# Side-chain recognition between a minibinder and a histidine phosphatase family protein

The target was a histidine phosphatase family protein from Sphingomonadales.

Target sequence: MKRLALLRHAKSDWDAGASSDFDRPICDEGRTAAQAMGRYIKHSCGEYRHALVSPARRCCETFDAVCCEFDEAPEKVLEDRIYLASAGTLLELVQAQDDGFDELLLVGHNPGLTFLALDLIRLDDNVSDRERIAAKFPTAGFVQLECDVSHWSDVCSSGCDLKLRRYPIEELS

Starting binder sequence: MDELIEKLKSIDDLGDAKYLIEIYLQTVSKEEFLFFTNDYFEDNNVPKKIQEKMLEKAKEFIEKN

The two are predicted to dock like this:
């Protein structure tokens, strides 16, 4: 059993003075949302020990804000290939992970995260929440998949169950 | 697709508009492209004038290539 969690970076701000998209930070609203999501993750699924994170500033800051709610920070691996990656690239990265761990937190961007989630979720599983993801996978949104495989390399299309979906609006209201 | 990706790496004058081209490469319809483009604009609080400029640059690049 492999558990894959997808976390989209928190909301950022165009006027933050960044010289490029890569360097754009999260805004205060986004940080508050990420912290709320960190508390949700800790209480609902436990703390992740391994994370694969886009090196984009907003992804790193989101990861930090989420994980400041944890008792122990996960091992973070910055992976350049996640930055604005397609679902195909993201799946390749997941499939290449070390089988020594069974849980992975992936912090990245749309549209790749949306398409990856929809590709992996079994078509007849949790139709309502899957449709919610298709309608909008928002910033600081969280999706947890369970894939009934022994190896990360065996994670495949329609091979996972959607176990949890949580968005900041649900945590902040 | 690979050929357009290689052109993106070599063209710096696109600035922020190249991210719309990344979205274009990952979407299969005009509806999907517009949906994720608007998603990007909302998530970064992009001013309306900048949105228009980015779309213009991206459209010109796509039509030329």
């Amino acid at each position: 059993m492999k558990r894959l969690a997808l976390l989209r970076h928190a909301k950022s701000d165009w006027d933050a003075g960044a010289s490029s998209d890569f360097d754009r930070p999260i805004c205060d609203e986004g940080r508050t949302a990420a912290q709320a999501m960190g508390r949700y993750i800790k209480h609902s699924c436990g703390e992740y020990r391994h994370a694969l994170v886009s090196p984009a500033r907003r992804c790193c800051e989101t990861f930090d804000a989420v994980c400041c709610e944890f008792d122990e920070a996960p091992e973070k691996v910055l992976e350049d290939r996640i930055y604005l990656a397609s679902a195909g690239t993201l799946l390749e990265l997941v499939q290449a992970q070390d089988d020594g761990f069974d849980e992975l937190l992936l912090v990245g961007h749309n549209p790749g995260l949306t398409f990856l989630a929809l590709d992996l979720i079994r078509l007849d599983d949790n139709v309502s929440d899957r449709e919610r993801i298709a309608a909008k996978f928002p910033t600081a949104g969280f999706v947890q998949l369970e894939c009934d495989v022994s190896h990360w390399s065996d994670v495949c299309s329609s091979g996972c169950d959607l176990k949890l979906r949580r968005y900041p609006i649900e945590e902040l209201s | 697709m690979d050929e357009l990706i290689e052109k993106l790496k070599s063209i710096d004058d696109l600035g922020d508009a190249k991210y719309l081209i990344e979205i274009y490469l990952q979407t299969v319809s005009k509806e999907e492209f517009l949906f994720f483009t608007n998603d990007y604009f909302e998530d970064n609080n992009v001013p309306k004038k900048i949105q228009e400029k980015m779309l213009e640059k991206a459209k010109e690049f796509i039509e030329k290539n």

All structures and effects on binding described here were computed rather than measured.

## Binder helix 3 and its neighbours

The binder with F36Y was predicted to be a comparable hit to the starting design, which remained the running best. In helix 3, Phe36 lay against the target's Asn110, Pro111, Thr114 and Phe115, whereas tyrosine kept only Pro111 and Phe115. Ring packing on these nonpolar residues apparently sufficed, and the hydroxyl added no benefit.

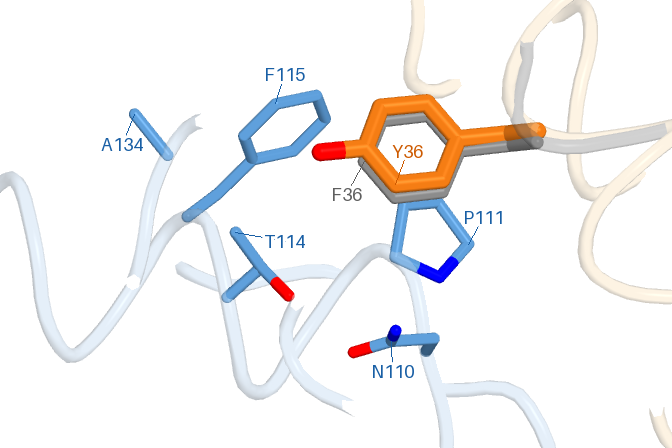
F36Y beside target Asn110, Pro111, Thr114 and Phe115, with the old side chain in gray, the new one in orange and target residues in blue. These views use one predicted model apiece and draw its polar contacts as dashes; the discussion ignores those that don't recur across predictions.

The F36V variant showed far poorer predicted binding. It could not be placed reliably on the target, so its contacts were unknown. Valine, short and branched near the backbone, probably could not cover Pro111 and Phe115 as the ring had.

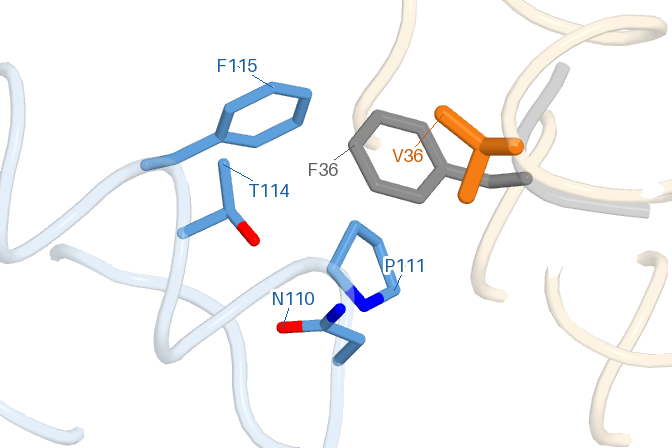
F36V with target Asn110, Pro111, Thr114 and Phe115.

With N45G, the modelled association seemed to deteriorate sharply, and no dependable complex emerged. Binder Asn45, in the loop after helix 3, had only grazed the target from Lys11 to Trp14, so its contacts did not explain the loss. Glycine may have made the loop too flexible.

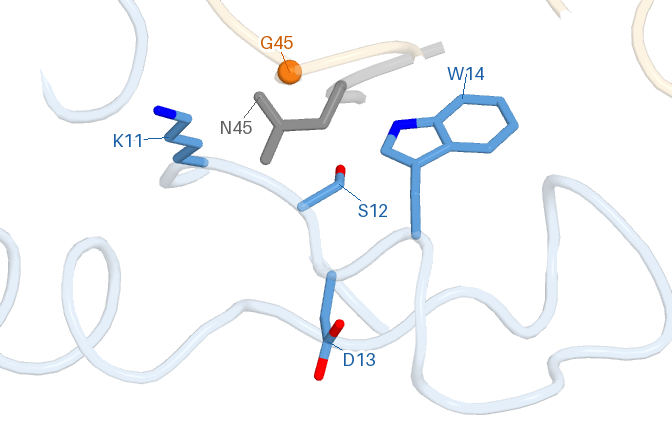
N45G alongside target Lys11, Ser12, Asp13 and Trp14.

As a variant of the running best, D39L was a much weaker predicted binder, with no well-defined binding mode. Asp39, in helix 3, had formed salt bridges with target Arg8 and Lys136 and a hydrogen bond with Asn110. Leucine could supply none of these and presumably left a polar, positively charged site without a partner.

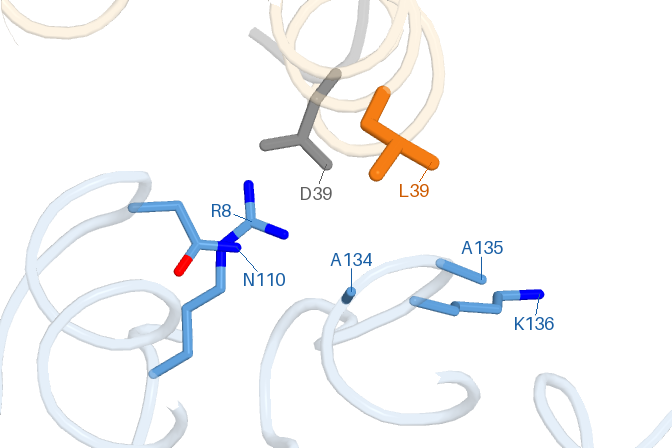
D39L near target Arg8, Asn110 and Lys136.

Next to the running best, the F36L variant was computed to bind far worse, and its position on the target was uncertain. Leucine is hydrophobic and well suited to helices, so the result suggested that the patch around target Pro111 and Phe115 needed the broad, flat face of a ring.

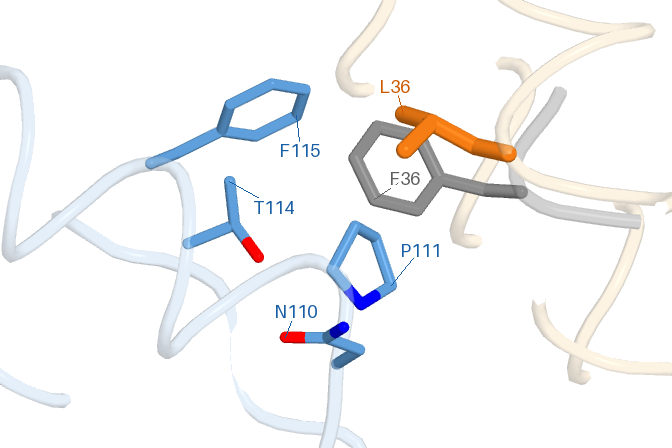
F36L with target Asn110, Pro111, Thr114 and Phe115.

I23S was likely a large setback, the prediction yielding no credible complex. Ile23, in binder helix 2, had only brushed target Pro111, too little to account for the effect. A small polar serine may instead have weakened the binder's own packing.

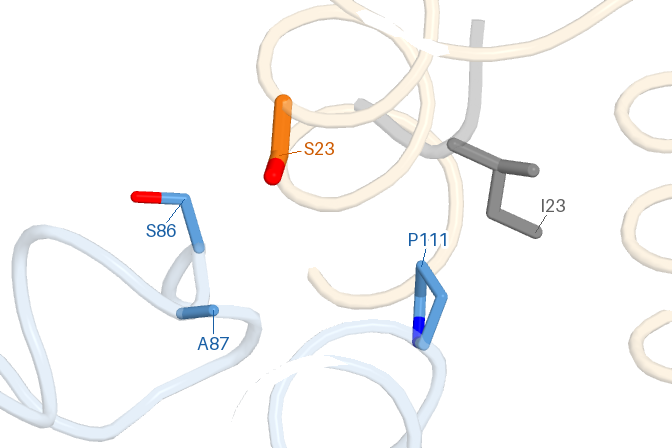
I23S laid onto the earlier design's pose, near target Ser86, Ala87 and Pro111.

## The site around target Arg8

The binder with D43S was predicted to be a stronger hit and became the running best. In helix 3, Asp43 had formed a salt bridge with target Arg8 and rested against Thr139. Serine hydrogen-bonded to Arg8 and kept the main-chain pairing with target Ser12, while losing a second bond to Ser12 and the Thr139 contact. With binder Asp39 already engaging Arg8, a small neutral partner may have cost less to desolvate than another carboxylate.

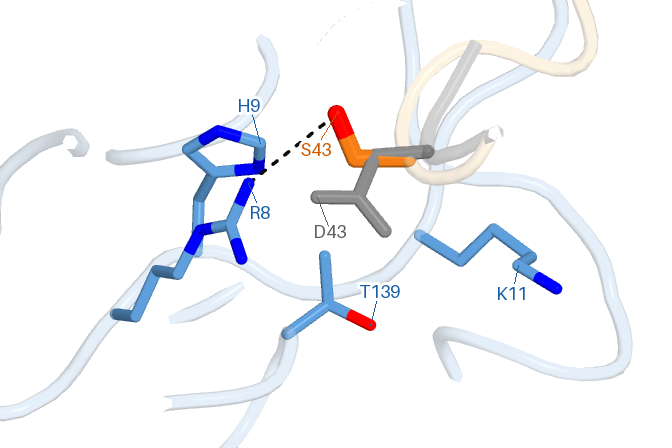
D43S among target Arg8, His9, Lys11 and Thr139.

## The target surface from Leu84 to Phe115

The E32Q variant showed essentially unchanged predicted binding and was not kept. Glutamate and glutamine at this helix 3 position both leaned on target Phe115, and binder Tyr40 gained packing against target Asp21. The Phe115 contact seemed to rest on side-chain shape more than charge.

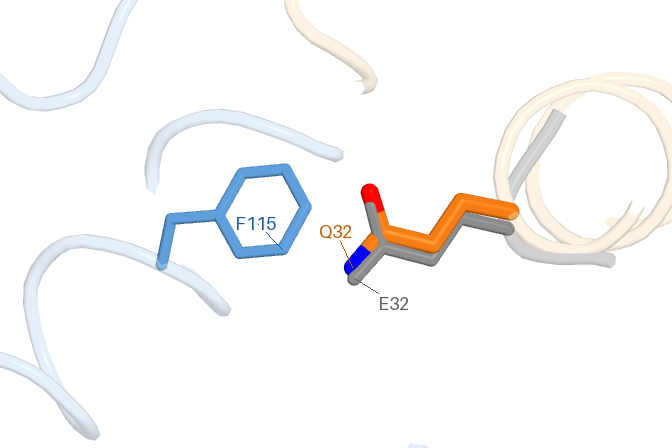
E32Q beside target Phe115.

With Q26E, the computed association seemed to deteriorate. Gln26, in helix 2, hydrogen-bonded to the backbone of target Leu84 and touched Ser86 and Pro111. Glutamate kept that packing and reached Phe115, but bonded to the backbone of Ala87 instead, while binder Phe36 lost contact with target Asn110. A carboxylate cannot donate a hydrogen bond, which may have forced the less favourable arrangement.

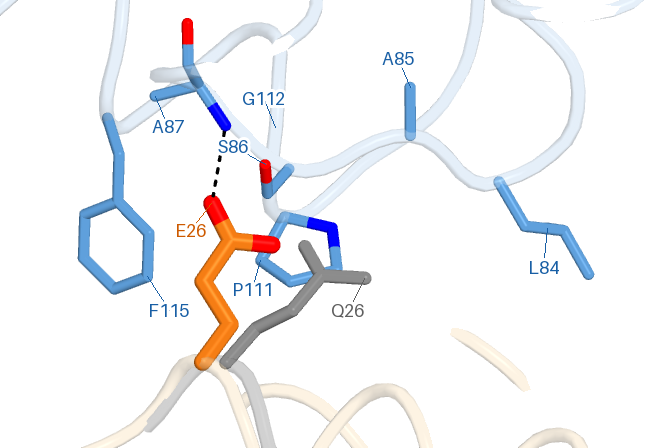
Q26E with target Leu84, Ser86, Ala87, Pro111 and Phe115.

As a variant of the running best, Q26W was expected to be a weaker binder. Tryptophan, which can donate a hydrogen bond, retained the links to target Leu84 and Ser86 but lost Pro111. New packing of binder Glu22 on Leu84 did not compensate. Together, the two substitutions suggested that position 26 needed both a donor and a slender shape.

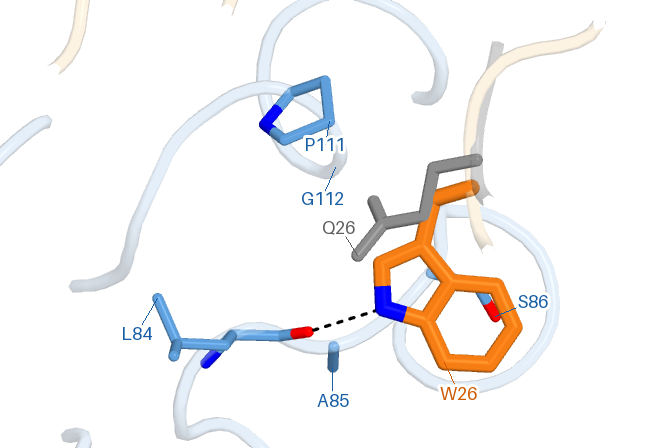
Q26W with target Leu84, Ser86 and Pro111.

Next to the running best, the F36W variant was predicted to bind worse. Tryptophan met the same target residues as phenylalanine, and binder Tyr40 gained packing on target Asp21, but binder Thr27 and Glu32 both parted from target Phe115. The larger ring probably crowded its neighbours, implying a site sized for a single six-membered ring.

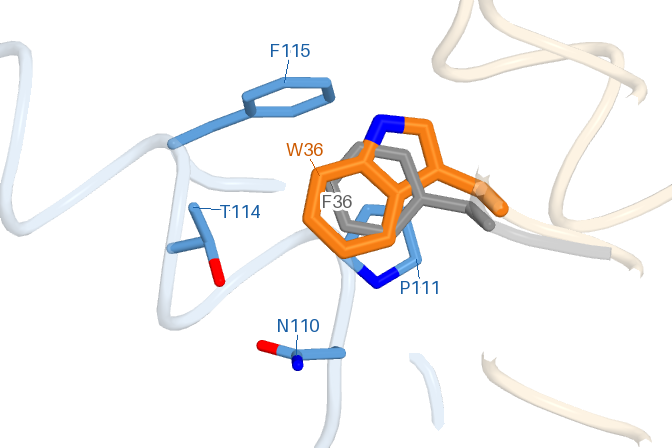
F36W with target Asn110, Pro111, Thr114 and Phe115.

## The target loops bearing Trp14 and Ala135

N45Q was likely a wash for predicted binding and was not carried forward. In the running best, which now contained D43S, Asn45 hydrogen-bonded to target Asp13 and the backbone of Ser12. Glutamine kept the Ser12 bond and exchanged Asp13 for packing on Lys11. Either amide apparently supported this loop, as glycine had not in the starting design.

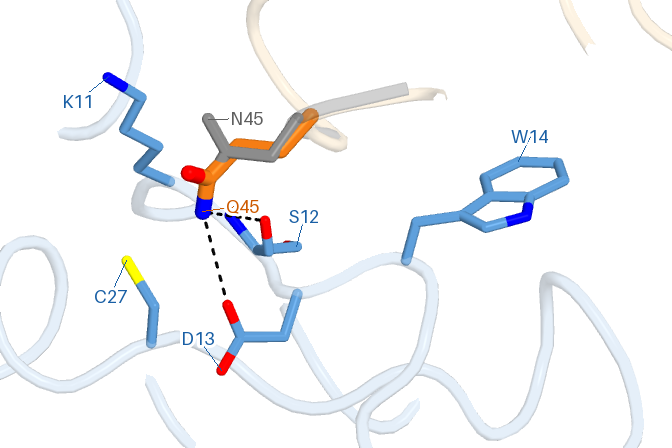
N45Q alongside target Lys11, Ser12, Asp13 and Trp14.

The binder with P47A was computed to be a far weaker hit, with no trustworthy placement on the target. Pro47, in the loop before helix 4, had lain against target Trp14. Proline both packs well on aromatic rings and restrains the backbone, and losing either property could have been responsible.

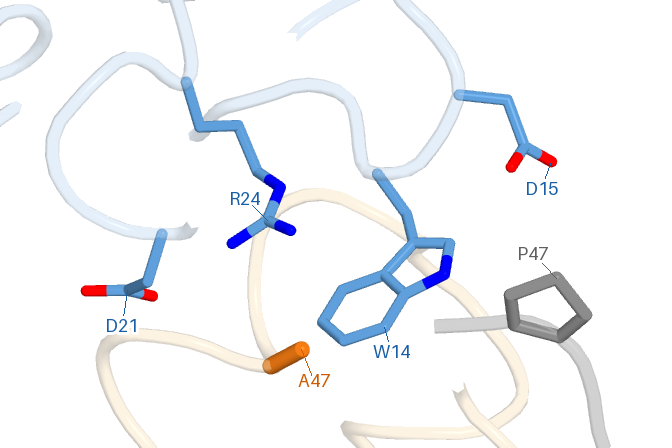
P47A laid onto the earlier design's pose, near target Trp14, Asp15, Asp21 and Arg24.

The F35M variant showed about the same modelled binding, and the running best stood. Phe35, in helix 3, rested on target Ala135, whereas methionine only skimmed Ala134 and Ala135. That small hydrophobic contact appeared to contribute little.

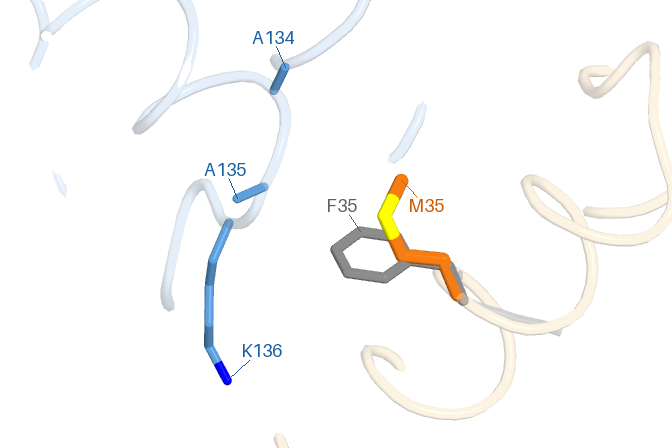
F35M near target Ala134, Ala135 and Lys136.

With I50K, the predicted association seemed to improve, making D43S/I50K the running best. Isoleucine and lysine at this helix 4 position both contacted target Trp14, so the contacts alone did not explain the gain. Lysine can lay its methylene groups along an indole while keeping its charge in water or near the ring face, which may have suited this site.

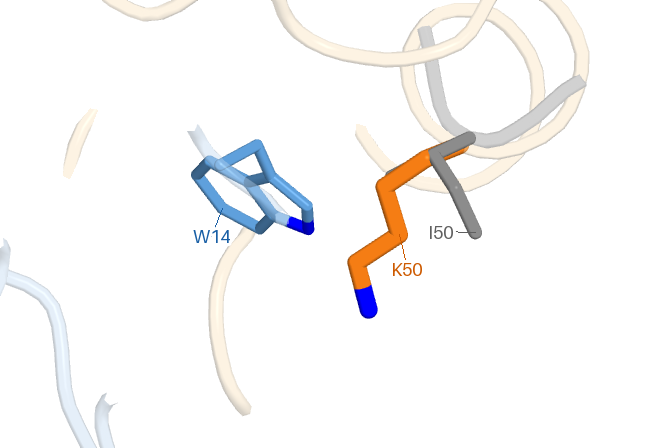
I50K beside target Trp14.

As a variant of the running best, V46E was predicted to be a much weaker binder. Val46, in the binder loop, had sat against target Trp14, while glutamate formed a salt bridge with target Arg24 instead. Binder Tyr40 also lost Trp14, and binder Asn44 and Asn45 lost hydrogen bonds to target Ser12 and Asp13, respectively. The new ion pair apparently could not repay the disruption around it.

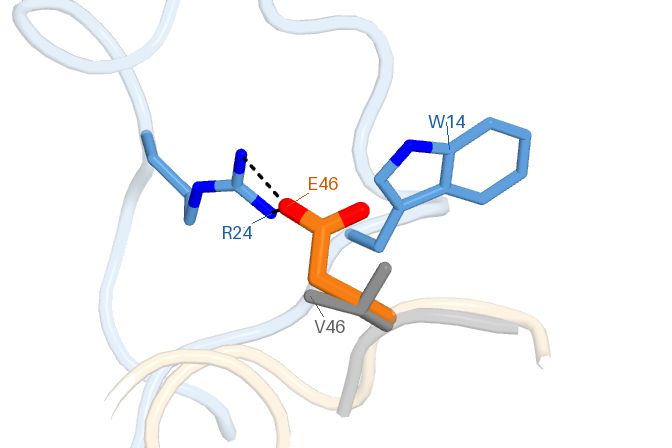
V46E with target Trp14 and Arg24.

## Target Leu84 and the binder's central helices

Next to the running best, the E22I variant was computed to bind better, and the substitution was carried forward with D43S/I50K. Glu22, in helix 2, had scarcely reached target Leu84, whereas isoleucine packed against it, plausibly a better match for a nonpolar side chain. Elsewhere, binder Asp2 gained a hydrogen bond to target Ser86, the backbone of binder Ser43 regained its second bond to target Ser12, and binder Asn45 lost its bond to target Asp13. The benefit may therefore not have been purely local.

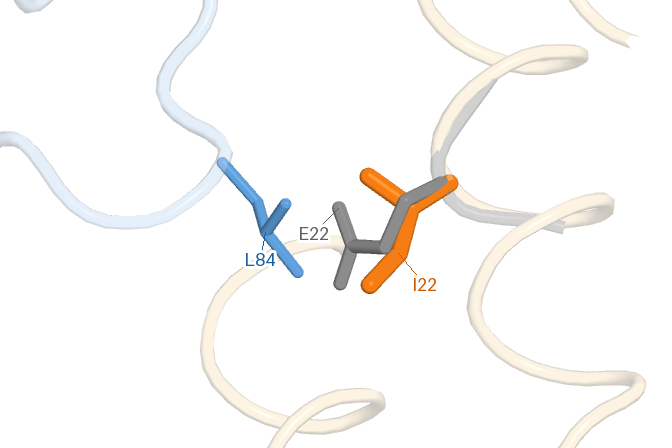
E22I beside target Leu84.

F33Y was likely neutral for predicted binding and was not adopted. Neither residue at this helix 3 position made a persistent contact with the target, and the binder seemed to accommodate the added hydroxyl.

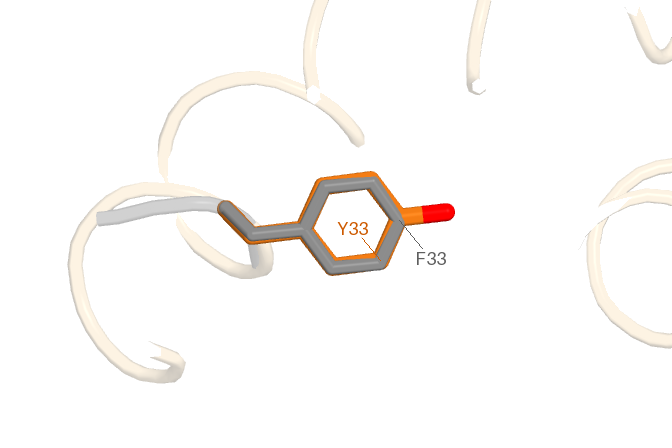
F33Y, with no target residue close enough to be drawn.

The binder with Y19V was predicted to be a comparable hit, leaving the running best unchanged. Valine, like Tyr19 in helix 2, touched target Asp21 and Leu84. Binder Asp16 gained a salt bridge to target Arg24 and a bond to the Asp21 backbone, and binder Tyr40 gained packing on Asp21, but binder Ser43 lost one bond to target Ser12. These shifts may have offset one another, and the ring appeared dispensable.

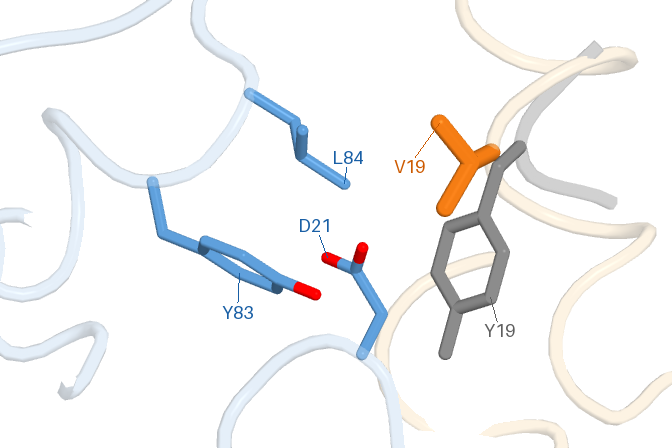
Y19V with target Asp21, Tyr83 and Leu84.

## The interface as a whole

The best design overall carried E22I/D43S/I50K. It was predicted to bind far better than the starting design, and its interface was modelled with confidence.

Final binder sequence: MDELIEKLKSIDDLGDAKYLIIIYLQTVSKEEFLFFTNDYFESNNVPKKKQEKMLEKAKEFIEKN

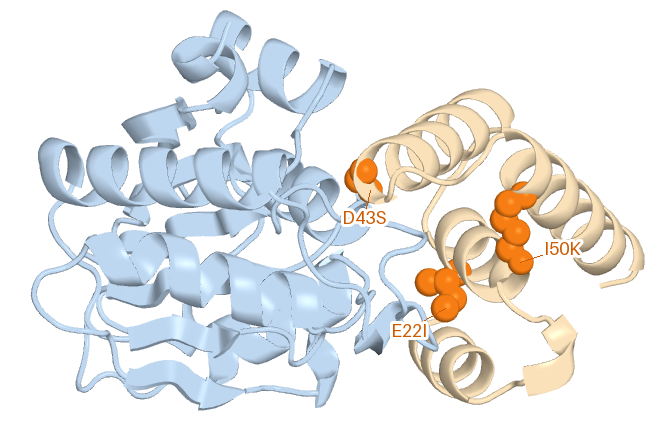
The final complex, with the target in pale blue, the binder in pale orange and the side chains of E22I/D43S/I50K as orange spheres.

On binder helix 3, the predictions favoured phenylalanine or tyrosine at position 36, facing target Pro111 and Phe115. Valine and leucine were very costly there, and tryptophan less so. At target Arg8 they favoured a carboxylate at binder position 39 together with a small, neutral serine at 43, while binder Glu42 paired with target Lys136 nearby.

Target Trp14 was surrounded by binder Asp16, Tyr40, Val46, Pro47, Lys50 and Met54, with Ser43 and Asn44 bonding to the backbone of the same target loop. Here the predictions favoured a nonpolar side chain at 46, proline at 47, lysine over isoleucine at 50 and an amide at 45. Along helix 2, they favoured isoleucine at 22 against target Leu84 and glutamine at 26 to bond with that residue's backbone. Positions 19, 32, 33 and 35 each tolerated the one substitution tried.

The changes to avoid, by these predictions, were removing the polar group at 39, putting glutamate at 26 or 46, and enlarging 26 or 36 to tryptophan. Glycine at 45 and serine in place of Ile23 were also strongly disfavoured, so slight contact with the target did not make a binder residue safe to replace.